# A helical minibinder against a Bradyrhizobium rifampin ADP-ribosyltransferase

## The starting design and how it sits

The starting design is a 90-residue minibinder that lays two helices against NAD(+)--rifampin ADP-ribosyltransferase from Bradyrhizobium. Every structure and binding effect described here is a computational prediction, with no experimental measurement behind it.

Target sequence: MTDEQDPRRKRYYHGGDGGLKVGDYILPPNDTGKDNMVGLNPLHRKDRVYVTKDIAGAMFFASGSLTPTVYEVAPEGLIEDDPDHKIKGVSFACPKARIIGFYNIPDVVIQRNRLMLAAASARRSR

Starting binder sequence: NNEDDRVRATQLQNKLMGLRDEHMDVKLEALLNEDVSDKKVEKVEKKIYKQVAKIAKAIDKIEDGEDDLDFEKLEEDNEDIEDEIEKLKN

The predicted pose of the binder on its target:
Amino acid sequence: MTDEQDPRRKRYYHGGDGGLKVGDYILPPNDTGKDNMVGLNPLHRKDRVYVTKDIAGAMFFASGSLTPTVYEVAPEGLIEDDPDHKIKGVSFACPKARIIGFYNIPDVVIQRNRLMLAAASARRSR
Amino acid sequence: NNEDDRVRATQLQNKLMGLRDEHMDVKLEALLNEDVSDKKVEKVEKKIYKQVAKIAKAIDKIEDGEDDLDFEKLEEDNEDIEDEIEKLKN
């Protein structure tokens, strides 16, 4: 029983808009035509899906969406470190990612994250 | 034993993600209250990111069958982060 179930699976998360199901793919903005969730992160590439080991970070990125959702995903294709992240080994870019699970984000966390985005933006403007 | 290692690493990962969430609350307070030190908050955040990467790598090594993991160091680093967060709250 060399079972590849939960303890041996690498875990990646993607924060985005709800409405997708297990088995669906997270695709880059260039393939979907939707960019409102990715636009909250100053991402340079619209030909990539961003995934992270940091579920709180995924919740943060998701909080700008109309229906904030964290997906657990299996990345496909070449996985590379996110060039915009401070520390290597946390956030990654890939061509697409298959949804294998999802989590709802508590409302209080969504509101905290949206307030953080607003507060940070206000301080940078002034 | 490999199963014990997987359980132990997952427990450390879960604990760290809880600490990450606590730190996000501290970070919001620092943003709203400008007399809180942003540098100390940022320093702890970087420690959390490094620890996320370290635990993720440890889990990868367990999946690859390695058994030379330094769990005592990982546990100590989690405890240090927890202590740092508590200091920021005070």

On binder helix 1, M24, K27, L28 and L31 gather around target M116. Binder R20 forms a salt bridge with target D54, while binder D21 and D25 pair with target R112. Helix 2 runs from a salt bridge between binder D38 and target R123, past the target loop holding H85 and I87, to binder D60 and E63 near the target's N-terminus.

Each candidate is compared with the baseline, the best design so far. Substitutions always refer to the binder.

## Contacts near target A119 and D54

The first candidate is A30→K + L32→P + E42→D, and its predicted binding is much weaker. In the baseline, A30 and L32 on helix 1 only graze target R123 and A119, respectively, and E42 on helix 2 has no lasting partner. The candidate cannot be placed reliably on the target. Proline may distort the helix, and lysine brings positive charge near an arginine, but the substitutions cannot be judged separately.

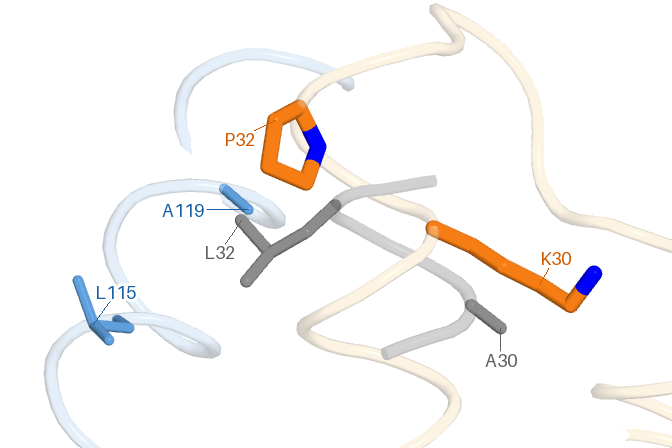
L32→P and A30→K near target L115 and A119, with old side chains in gray, new ones in orange and target residues in blue. Here and below, any dashes link polar atoms that lie close in one sampled model; the text goes by what most predictions agree on, which may be fewer bonds.

R20→G + D38→N + D60→N is expected to hurt badly. It removes the charges behind binder R20's salt bridge to target D54 and binder D38's to target R123, and neutralizes D60 beside target K10. Glycine also gives up R20's contact with target A56 and tends to loosen helices. No dependable binding mode emerges, and any of these losses could contribute.

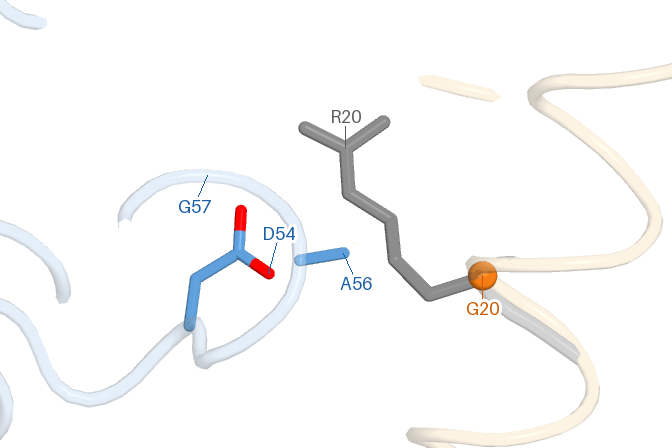
R20→G overlaid on the baseline pose, with target D54, A56 and G57.

On its own, R20→N is predicted to be severely damaging. Arginine reaches target D54 with a positive charge while lying against target A56. Asparagine is short and neutral, and the binder's placement becomes uncertain. Position 20 probably needs that reach and charge, and their loss could be enough to explain the previous candidate too.

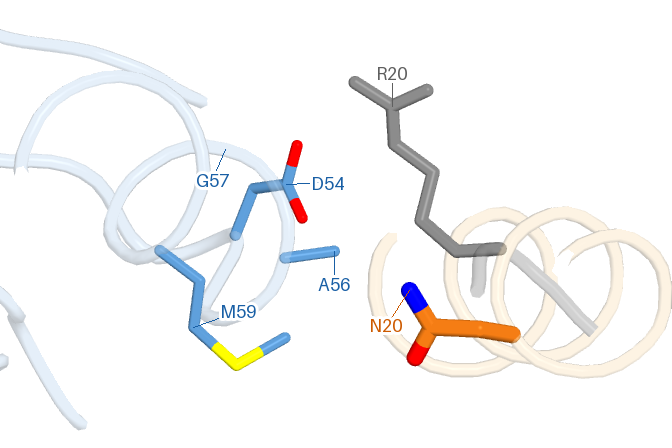
R20→N beside target D54, A56, G57 and M59.

V52→I is predicted to improve binding. On helix 2, valine rests against target K53 and V90, whereas isoleucine keeps K53 and meets D54 in place of V90. The extra methylene may fill the space beside these residues more snugly while preserving a branched, nonpolar shape. I52 is carried into the baseline.

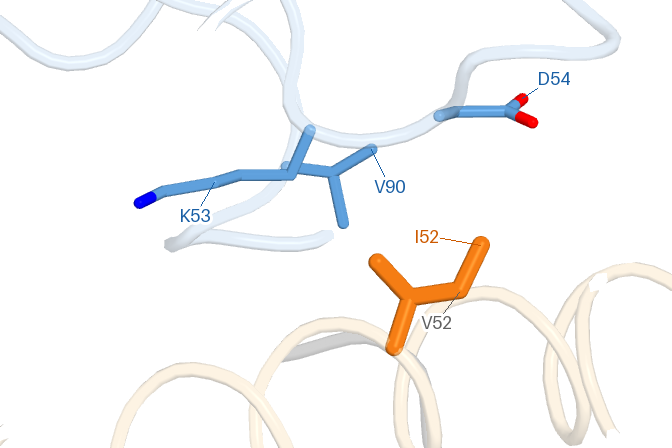
V52→I among target K53, D54 and V90.

## The target's N-terminus and the patch around M116

With D60→V, predicted binding is far weaker. The aspartate on helix 2 lies against target K10, and with valine the model finds no convincing arrangement. An acid plausibly suits this lysine-bearing stretch even without a steady salt bridge. Valine is also a relatively poor helix former, so charge may be only part of the reason.

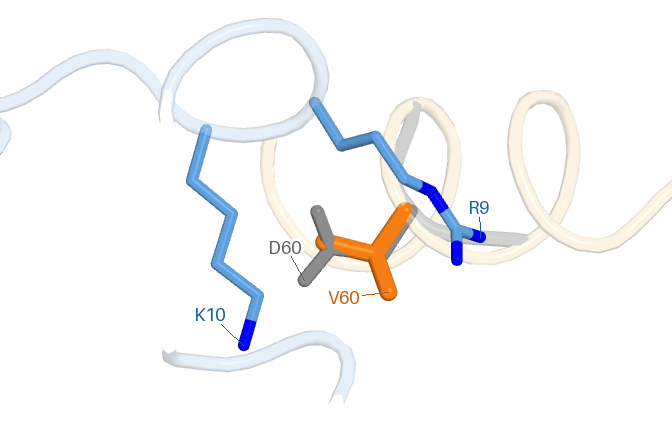
D60→V overlaid on the baseline pose, with target R9 and K10.

M24→I + L28→M + E63→K is predicted to impair binding greatly. Binder M24 nestles among target F60, R112 and M116, and L28 covers target L115 and M116. In the current baseline, E63 touches target R9 and shares a backbone hydrogen bond with it. The candidate has no trustworthy placement. Branched isoleucine may fit poorly where flexible methionine sat, and lysine may repel R9, but neither effect is isolated.

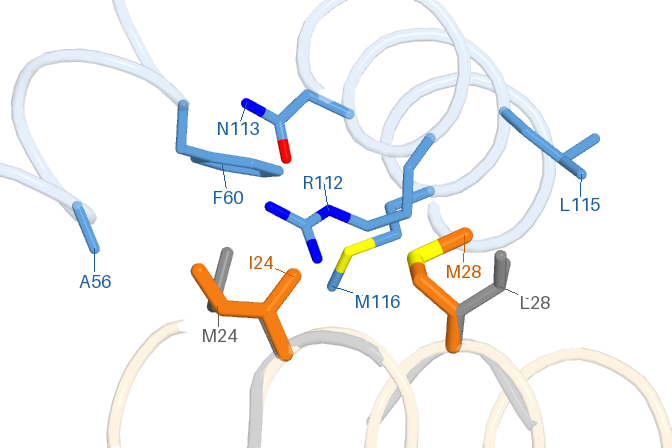
L28→M and M24→I overlaid on the baseline pose, with target residues including F60, R112, L115 and M116.

For A30→K + D60→N + E63→Q, the predicted loss of binding is large. The acids facing target K10 and R9 become neutral amides, and a lysine appears near target R123. How the complex would assemble is left unresolved. All three substitutions make the binder more positive beside basic target residues, a plausible shared cause.

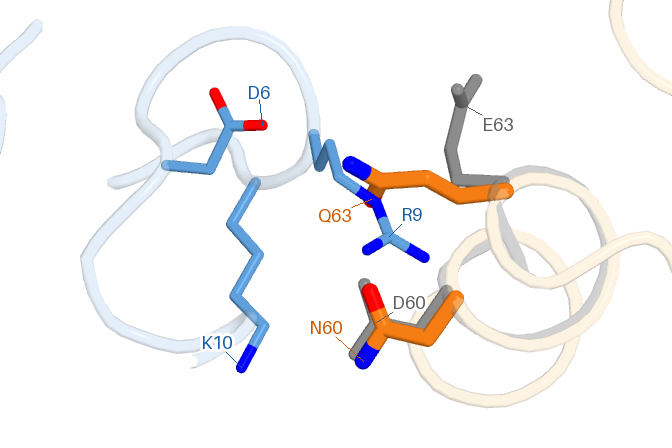
E63→Q and D60→N overlaid on the baseline pose, with target D6, R9 and K10.

## Helix 1 beside target R123

L31→N is expected to hurt. Leucine spans target M116, A119 and R123, while asparagine trades that contact for a hydrogen bond to R123. An exposed hydrogen bond competes with water, and here it apparently cannot repay the lost nonpolar coverage.

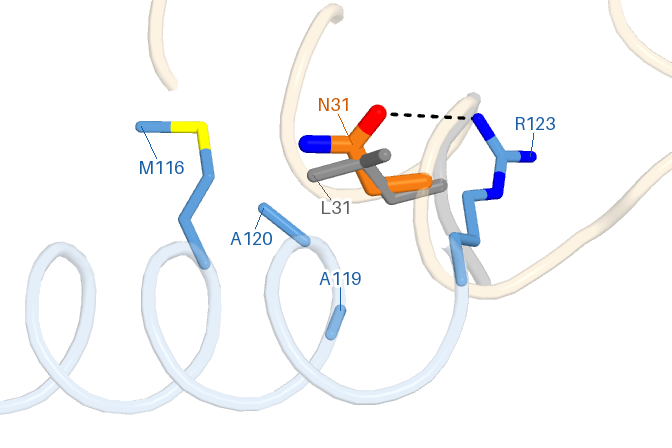
L31→N facing target M116, A119, A120 and R123.

Predicted binding is weaker for K27→R + L31→A + E63→Q. Arginine at 27 keeps lysine's contact with target M116, but alanine at 31 only skims target A119 and R123. Glutamine at 63 loses its hold on target R9 and just brushes R8 and K10. The result fits a need for nonpolar bulk at 31, although the loss at 63 may also matter.

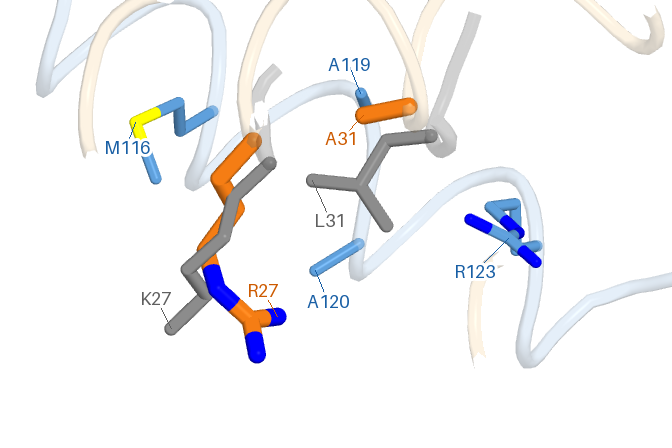
L31→A and K27→R near target M116, A119, A120 and R123.

A30→S is predicted to be tolerated, with binding essentially unchanged. Alanine and serine both make only glancing contact with target R123, so a small hydroxyl seems to have little to gain or disturb at this edge. The baseline keeps A30.

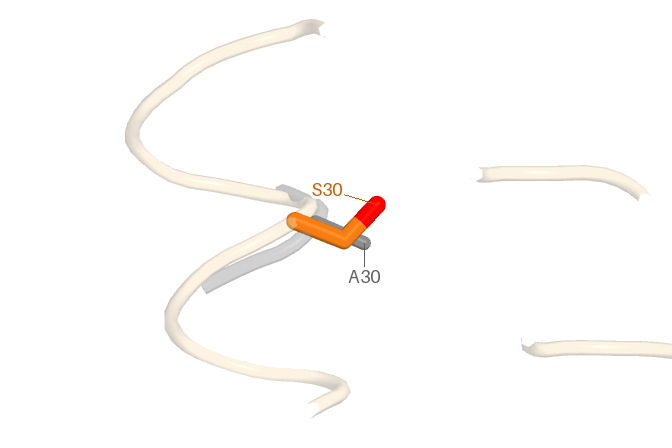
A30→S, with no target residue close enough to be drawn.

## Along helix 2

Y49→R is predicted to be highly damaging. The tyrosine lies against target H85, I87 and V90, and with arginine the binder has no well-defined position. A broad aromatic ring probably suits this partly nonpolar loop better than a flexible, charged chain, especially as the loop already carries lysines.

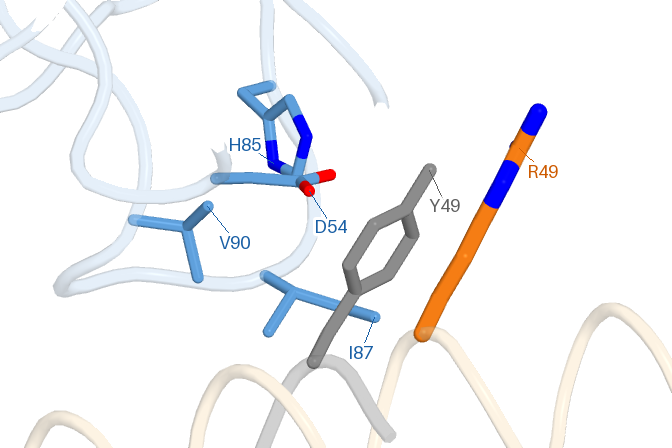
Y49→R with target D54, H85, I87 and V90.

D64→W leaves predicted binding much weaker. Binder D64 sits near the like charge of target D3, so replacing it might seem useful, yet the tryptophan candidate settles into no reliable complex. The contacts do not explain this. The large ring may crowd the site, or the acid may help near target R9.

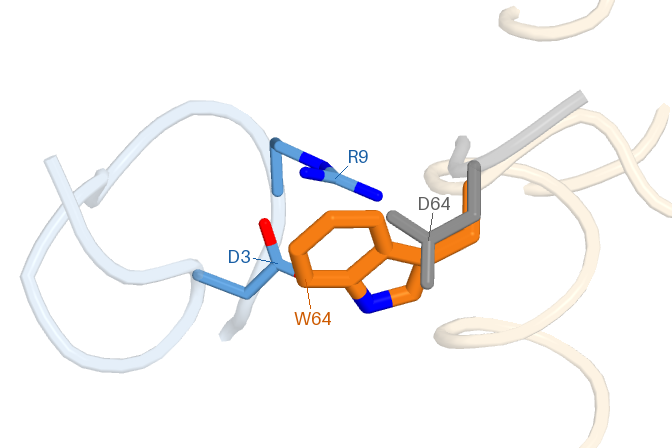
D64→W overlaid on the baseline pose, with target D3 and R9.

## Helix 1 beside target I55 and R112

Q13→E + D21→Q + I59→Y is predicted to be advantageous. Glutamine at 21 keeps the backbone hydrogen bond with target R112, exchanges the salt bridge for another hydrogen bond, and adds contact with target A56. Position 13 has no lasting target contact either way, and tyrosine at 59 loses isoleucine's faint touch on target R9. Elsewhere, binder D60 gains a salt bridge to target K10.

Glutamine's longer reach may let it serve both A56 and R112, though the gain belongs to the set as a whole. All three substitutions enter the baseline.

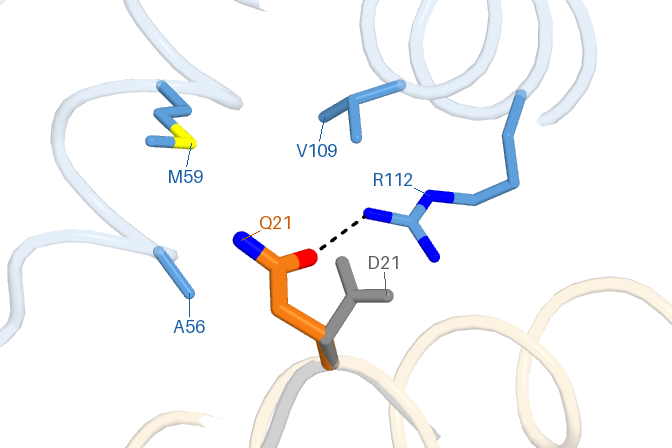
D21→Q among target A56, M59, V109 and R112.

With D4→E + M17→V + E29→L, predicted binding is stronger. Valine at 17 rests on target I55 as methionine did, and positions 4 and 29 have no steady target partner before or after. Binder R6 gains a salt bridge to target D6, while binder E34 loses one to target R126. These contacts offer no clear explanation, although a compact side chain at 17 or effects on the binder's own helix could contribute. This candidate becomes the baseline.

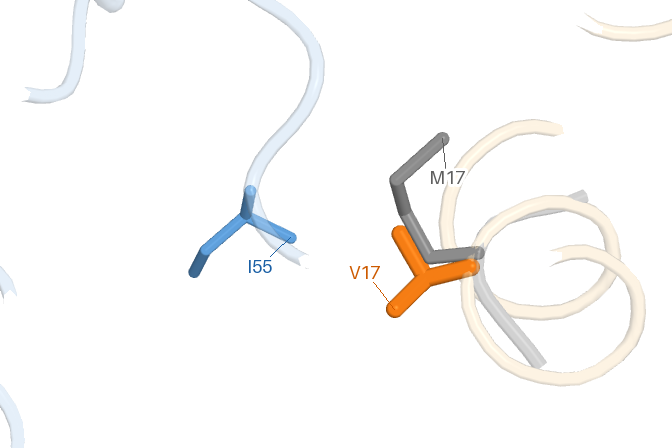
M17→V beside target I55.

V17→M + Q21→D + Y59→L is predicted to impair binding. Methionine still meets target I55, and aspartate restores the salt bridge to target R112 but gives up target A56. Leucine at 59 loses the light contact that tyrosine makes with target R9 in this baseline. Binder E34 also regains its bridge to target R126, so added salt bridges need not mean a better design. The result supports keeping V17, Q21 and Y59 without showing which matters most.

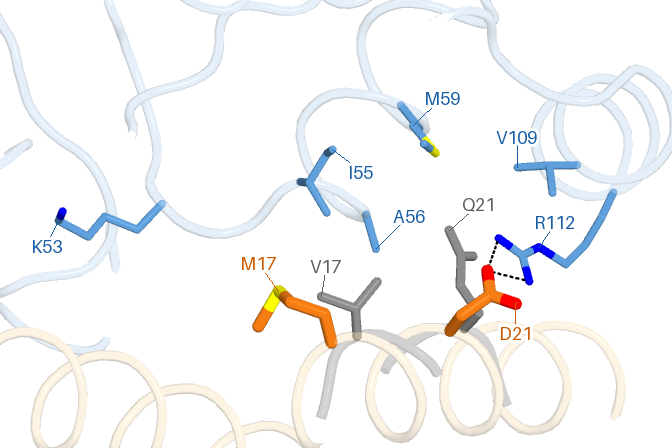
Q21→D and V17→M, with target residues including I55, A56 and R112.

## Around target R9, K10 and L115

D38→K + D60→E + E63→K is expected to hurt severely. In the baseline, binder D38 and E63 form salt bridges with target R123 and R9, respectively, while D60 now only grazes target K10. The candidate's location on the target is uncertain. Turning both paired acids into lysines probably replaces attraction with repulsion, which would mask any effect of the milder change at 60.

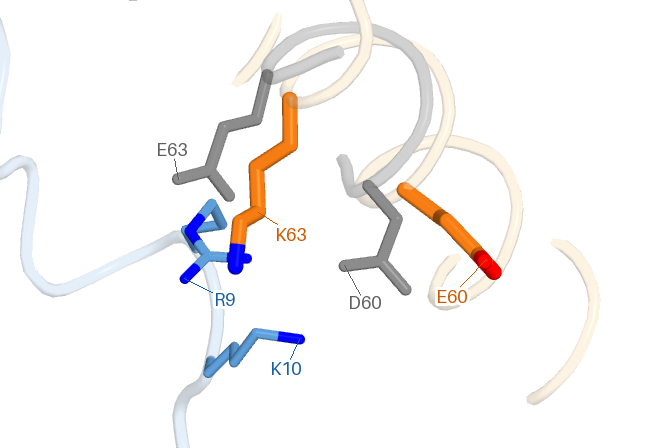
E63→K and D60→E overlaid on the baseline pose, with target R9 and K10.

L28→M + K46→M + E63→D makes little difference to predicted binding. Methionine at 28 keeps target L115 and M116 and adds R112. On helix 2, methionine at 46 lies against target K86 and I87, where lysine only brushed I87. The shorter acid at 63 no longer holds target R9, and binder R6 loses its bridge to target D6. Gains and losses may cancel, or each may be small. The baseline stays as it is.

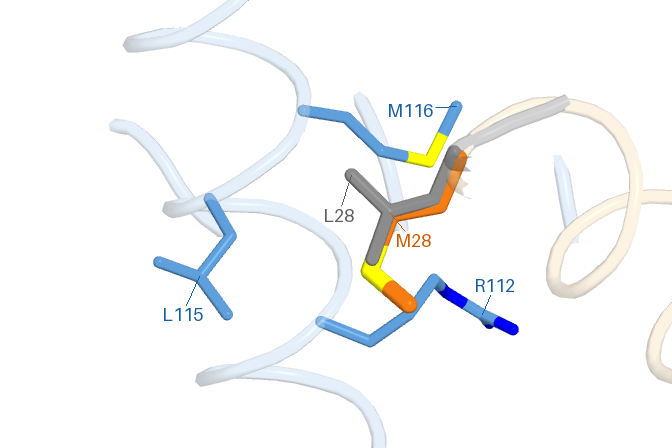
L28→M against target R112, L115 and M116.

Taken alone, E63→K gives far weaker predicted binding. Glutamate lies against target R9 and forms a salt bridge with it, but lysine finds no stable partner and the binder shifts. Binder R6, Q21 and A53 lose their contacts with target D6, A56 and G89, respectively. Since the aspartate candidate also lost R9 at no net cost, the likelier problem is positive charge beside that arginine. This substitution could account for both earlier candidates that contained it.

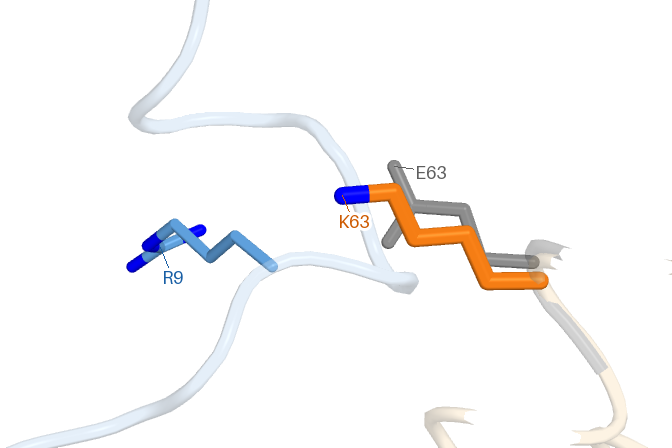
E63→K near target R9.

## What this target wants from a binder

The best design overall carries D4→E + Q13→E + M17→V + D21→Q + E29→L + V52→I + I59→Y. Its predicted binding is much stronger than that of the starting design, and its interface is modelled with confidence.

Final binder sequence: NNEEDRVRATQLENKLVGLRQEHMDVKLLALLNEDVSDKKVEKVEKKIYKQIAKIAKAYDKIEDGEDDLDFEKLEEDNEDIEDEIEKLKN

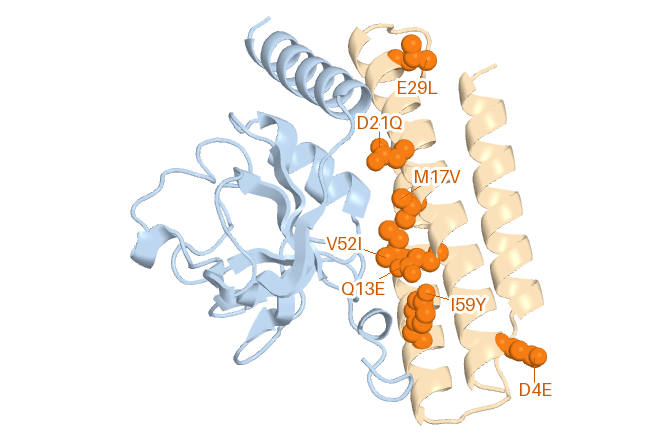
The whole final complex, with the target in pale blue, the binder in pale orange and side chains that differ from the start as orange spheres.

The predictions favor nonpolar coverage of the target helix around M116, supplied by binder M24, L28 and L31. Position 31 does best with leucine, while methionine at 28 appears acceptable in combination. On helix 2, they favor an aromatic ring at 49 against target H85, I87 and V90, and isoleucine over valine at 52. Valine at 17 and glutamine at 21 belong to favorable sets, though neither is tested alone.

Among charged positions, the predictions favor arginine at binder 20 for target D54, and acids at 60, 63 and 64 near the target's basic N-terminal stretch. Binder D25 and D38 retain salt bridges to target R112 and R123, but their individual worth is unknown.

The clearest things to avoid are a short, neutral residue at 20, a polar one at 31, arginine at 49, valine at 60, lysine at 63 and tryptophan at 64. Proline within helix 1 and lysine at 30 or 38 are also suspect, on evidence from combined substitutions only.